Client: The target is an FeS cluster biogenesis domain-containing protein from Lacticaseibacillus.

Target sequence: MELNVSAVAASRLAPMLHADKALILDINDGIGPYSRPSKTSGQAKFNLLILPRTNVPDVYDAHLDSPVGPVLIKSYTSGFFKAETELTVSGDHFAIVPGEPQLDPNVRLKFV

Starting minibinder: RRRRRRRLRELERALRRRGLPFNFDSDDPDEQFEAFINFVFILSRAPPGHRAALAGIFADALAEVEAAGASDDDDGFSDEEFAAAKDFIRRLR

Consultant: All structures and changes in binding described here are predictions, not measurements.

Client: How does the binder fare with E34S/R45A?

Consultant: The calculation disfavors it. In helix 2, E34 only grazes target K39 and S41, while R45 rests against target F80. Both side chains shrink, and the mutant has no reliable placement, so neither substitution can be singled out.

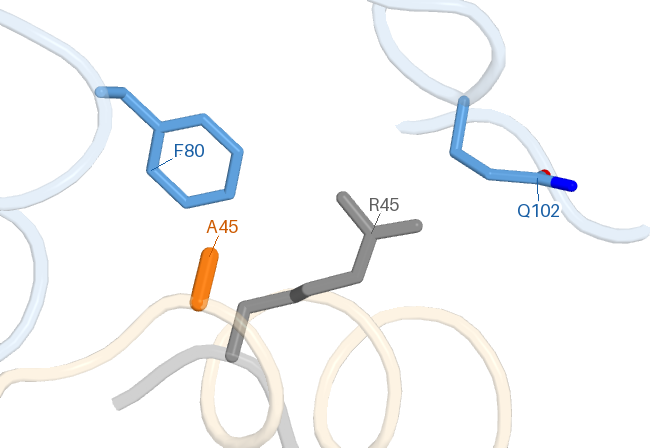
R45A near target F80 and Q102, with the old side chain gray, the new one orange and target residues blue. Here and below, any dashes link polar atoms that lie close in one sampled model; the description keeps to bonds found in a majority of the models.

Client: And R45E alone?

Consultant: It is less likely to bind, by the model, and its pose is uncertain. Arginine's long, positive side chain may suit the surface around target F80 better than a shorter, negative glutamate.

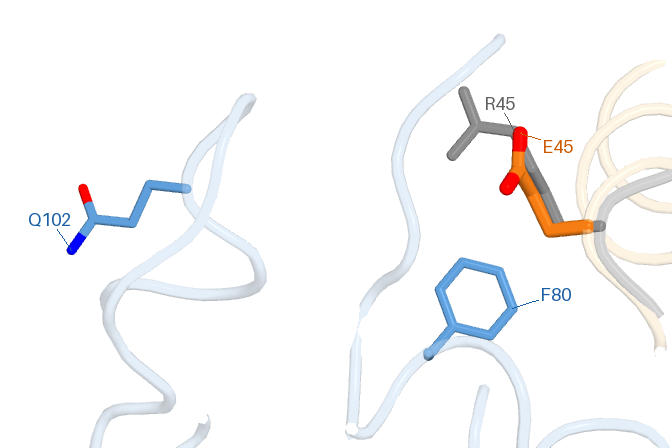
R45E beside target F80 and Q102.

Client: What about E31D/R45A?

Consultant: This is disfavored too, with no dependable pose. Binder E31 lies against target K39, and aspartate keeps the charge with less reach. Either substitution could matter, though every mutant lacking R45 so far has lost ground.

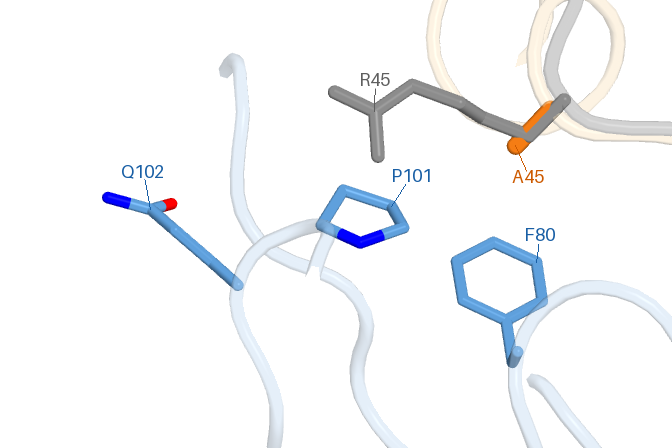
R45A with target F80, P101 and Q102.

Client: What does F39Y do?

Consultant: The model makes it much less likely to bind and cannot place it confidently. F39 in helix 2 sits against target D29 and I31. Tyrosine adds only a hydroxyl, so I infer that this spot lacks room or a suitable partner for one.

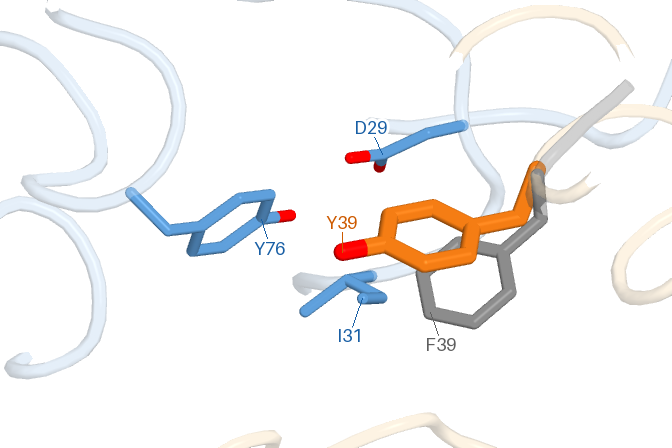
F39Y among target D29, I31 and Y76.

Client: How about P21V/A35S?

Consultant: The calculation is essentially indifferent. In the binder's loop, valine keeps proline's backbone hydrogen bond to target G32 and also touches that residue. Serine in helix 2 meets target P37 as alanine does. Binder N23 gains a hydrogen bond to the target's S35 backbone, without evident benefit. The starting sequence remains the working design.

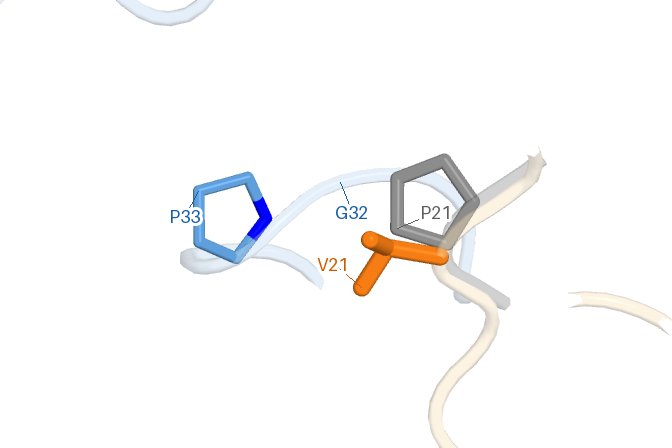
P21V next to target G32 and P33.

Client: And L20I/N38S?

Consultant: Binding is less likely, by the model, and the pose is unresolved. Loop residue L20 contacts target I31. N38 in helix 2 touches target S41 and hydrogen-bonds to the backbone of G42 and Q43. Serine may fall short of those partners, but isoleucine's different branching could also contribute.

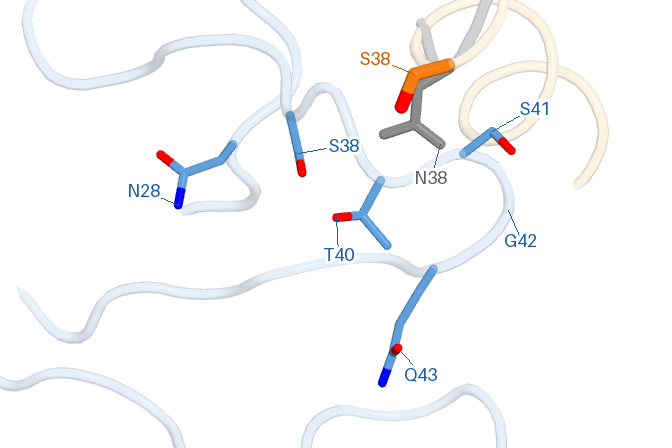
N38S with target N28, S38, T40, S41, G42 and Q43.

Client: What happens with H50F?

Consultant: It is disfavored by the calculation. H50 in helix 3 lies against target S75 and Y76 and hydrogen-bonds to S75. Phenylalanine's ring cannot make that bond, a plausible cause, although the mutant's placement is too uncertain to confirm it.

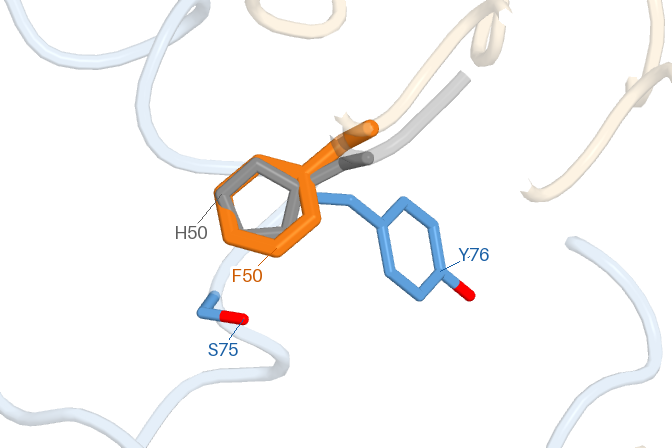
H50F beside target S75 and Y76.

Client: And N38F?

Consultant: The model rates it less likely to bind, with no trustworthy pose. A bulky, nonpolar ring replaces the amide beside the target's G42 and Q43 backbone, where it may fit poorly.

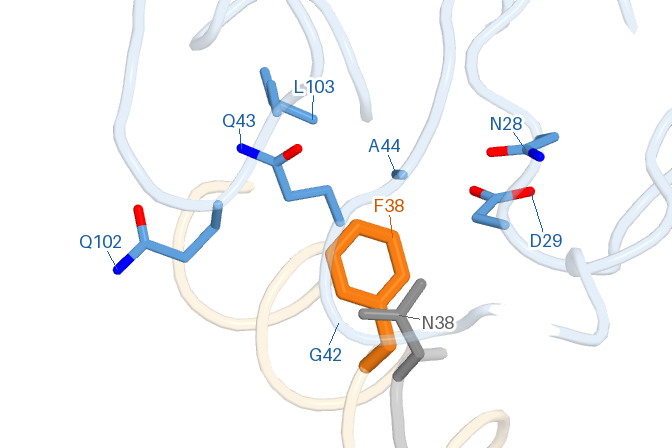
N38F with target N28, D29, G42, Q43, A44, Q102 and L103.

Client: What comes of L20V/H50Q?

Consultant: The calculation favors it, and it becomes the working design. Valine still touches target I31, and glutamine preserves histidine's contacts with target S75 and Y76, including the hydrogen bond. Binder I42 now reaches Y76 too, while binder N38 loses its S41 contact and its bonds to G42 and Q43, so those appear dispensable here. The credit cannot be divided between the substitutions.

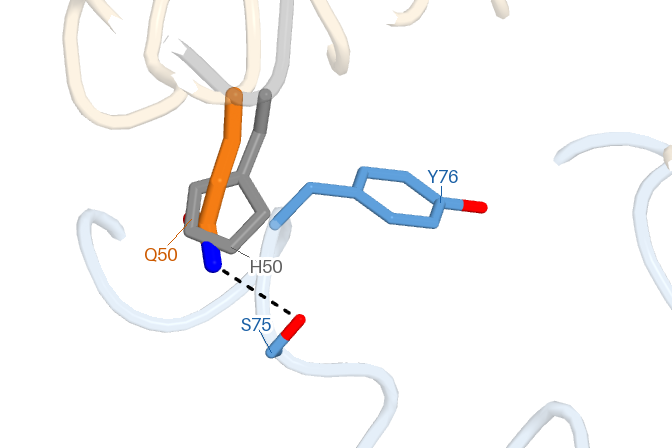
H50Q against target S75 and Y76.

Client: How does F58S compare with that?

Consultant: It is strongly disfavored, and no clear pose emerges. F58 in helix 3 only brushes target I31, which hardly explains so large an effect. Its ring may support the binder's own hydrophobic core, as a small, polar serine could not.

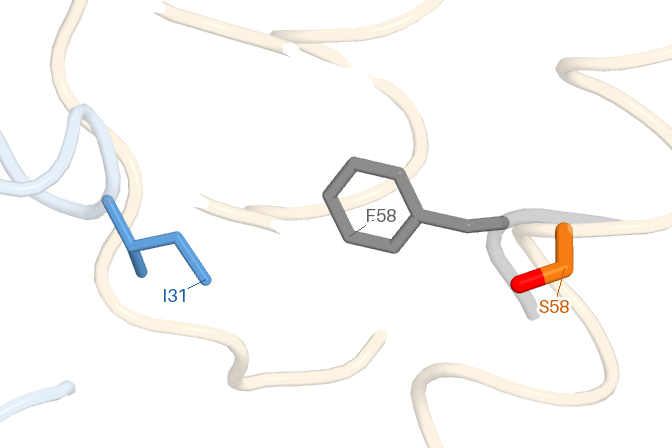
F58S near target I31, with the mutant laid onto the earlier design's pose.

Client: What about F22Y?

Consultant: This mutant is more likely to bind, by the model, and is the new working design. Tyrosine keeps the loop's ring against target G30 and I31, and binder D28 comes into contact with target K39. No hydrogen bond from the hydroxyl to the target appears, so the contacts leave the gain largely unexplained.

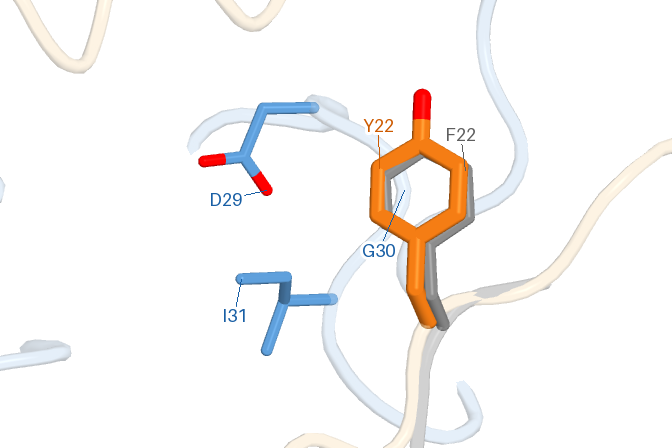
F22Y with target D29, G30 and I31.

Client: And A46I?

Consultant: The calculation weighs heavily against it and gives no settled pose. A46, in the loop after helix 2, nestles against target Y76. The fit is probably too close for a larger, branched side chain.

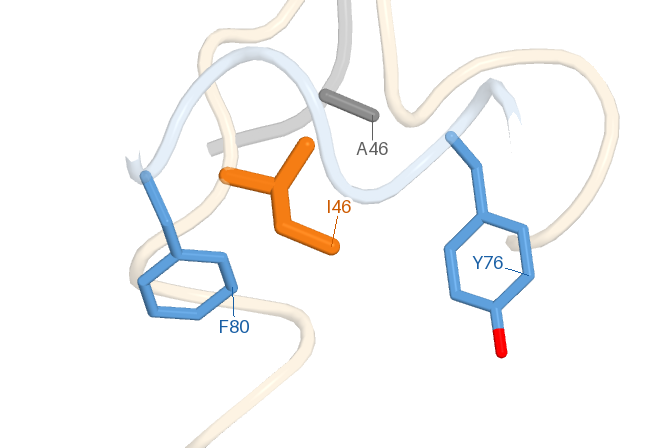
A46I near target Y76 and F80.

Client: What does E31Q/F41P give?

Consultant: A mutant far less likely to bind, by the model. Glutamine touches target K39 but drops the complementary charge. F41 lies against target F80 and Q102, whereas proline makes no lasting contact and may distort helix 2. Binder N23 also loses its bond to target G30, and binder D28 leaves K39. New bonds from binder N23 and N38 to the target's backbone do not compensate. I suspect proline, but it is not tested alone.

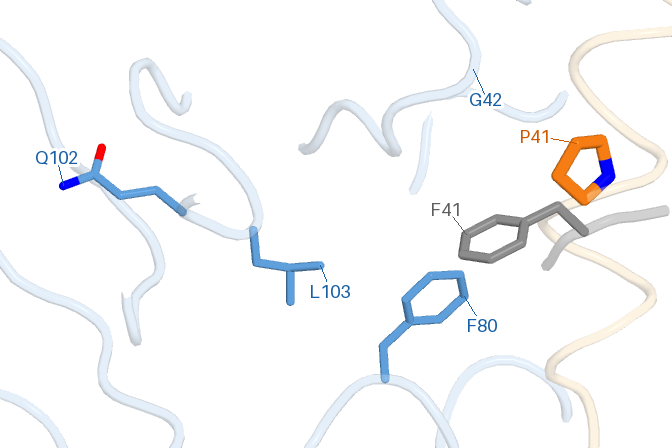
F41P with target G42, F80, Q102 and L103.

Client: And Y22W/Q50S?

Consultant: It is sharply disfavored by the calculation. Tryptophan keeps target G30 and hydrogen-bonds to the D29 backbone, but gives up I31. The shorter serine keeps target Y76 but loses S75. Binder P21 and D28 also part from target V59 and K39, while binder N38 and F41 gain contacts around target G42 and Q43. The loss of fit at either substituted site could be responsible.

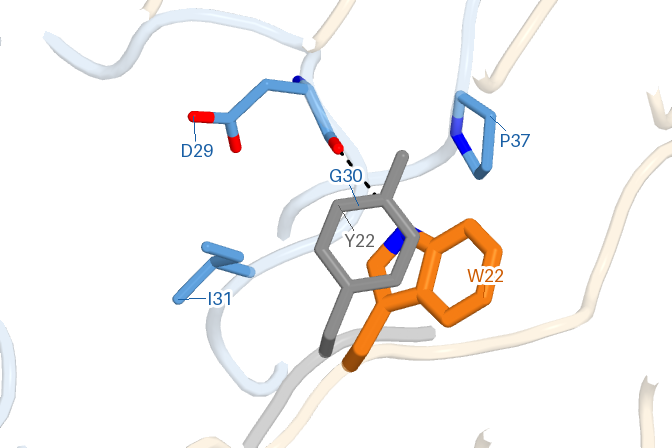
Y22W with target D29, G30, I31 and P37.

Client: How does P21E/F24N do?

Consultant: The model finds it more likely to bind, so both substitutions join the working design. Glutamate retains the backbone bond to target G32 and trades proline's contacts with I31 and V59 for G32 and P33. Neither phenylalanine nor asparagine at binder position 24 steadily touches the target. Binder N23 gains target R36, while binder D28 loses K39. The more polar loop may settle better here, but neither substitution is isolated.

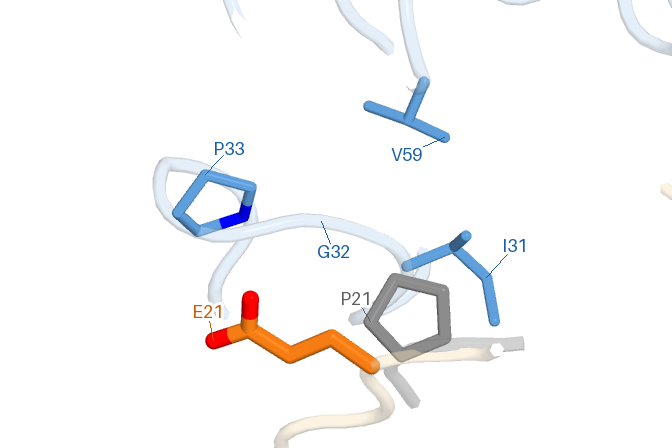
P21E with target I31, G32, P33 and V59.

Client: And Y22F/E31D?

Consultant: The calculation strongly disfavors it. Phenylalanine keeps tyrosine's contacts with target G30 and I31, and aspartate adds a salt bridge to the existing contact with target K39, so the contacts do not explain the drop. Undoing the favored F22Y may contribute, though E31D also appears in an earlier disfavored mutant.

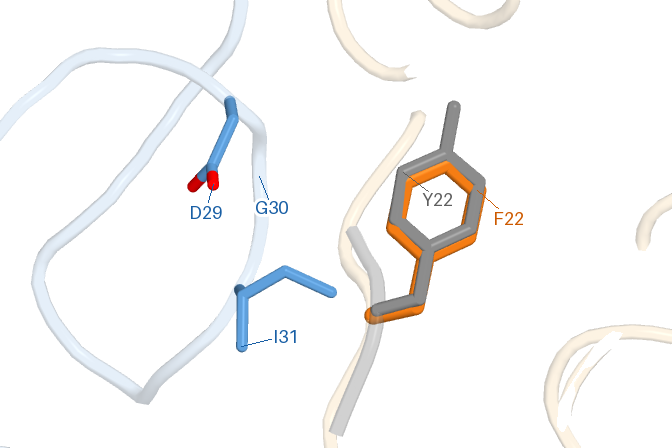
Y22F beside target D29, G30 and I31.

Client: Which design comes out best overall?

Consultant: The one carrying L20V/P21E/F22Y/F24N/H50Q. By the model, it is far more likely to bind than the start, and its interface is confidently predicted.

Final sequence: RRRRRRRLRELERALRRRGVEYNNDSDDPDEQFEAFINFVFILSRAPPGQRAALAGIFADALAEVEAAGASDDDDGFSDEEFAAAKDFIRRLR

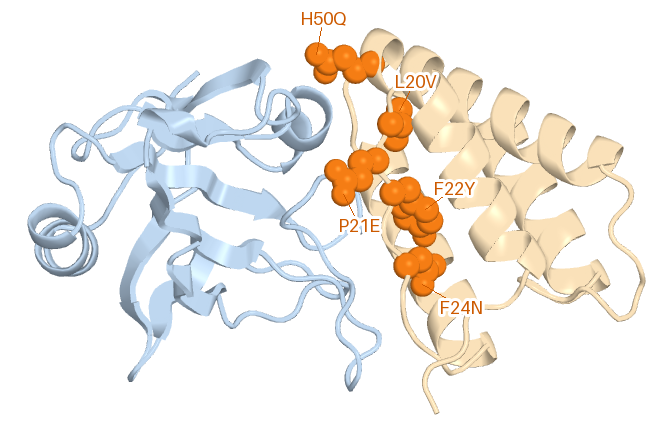
The whole final complex, with the target pale blue, the binder pale orange and side chains that differ from the start as orange spheres.

Client: So what does this target want from a binder?

Consultant: The predictions favor covering the target's I31 loop and its Y76/F80 helix. At the loop, binder E21 and N23 supply backbone hydrogen bonds, and D25 forms a salt bridge with target R36. Position 21 accepts varied side chains, while tyrosine is preferred at 22 and phenylalanine at 39 and 58.

At the helix, binder F41 and I42 provide hydrophobic cover for target F80. Long, positive R45 joins them and pairs with target E100. Small A46, along with P47 and L54, meets target Y76, and position 50 suits a polar side chain able to reach target S75. Between these patches, the predictions support keeping binder E31 by target K39 and N38 by target G42.

They argue against a hydroxyl on the ring at binder position 39, phenylalanine at 38 or 50, bulk at 46, a negative charge at 45 and serine at 58. Proline at 41 and tryptophan at 22 are suspect, though seen only in paired substitutions. An added hydrogen bond or salt bridge is no guarantee of better predicted binding.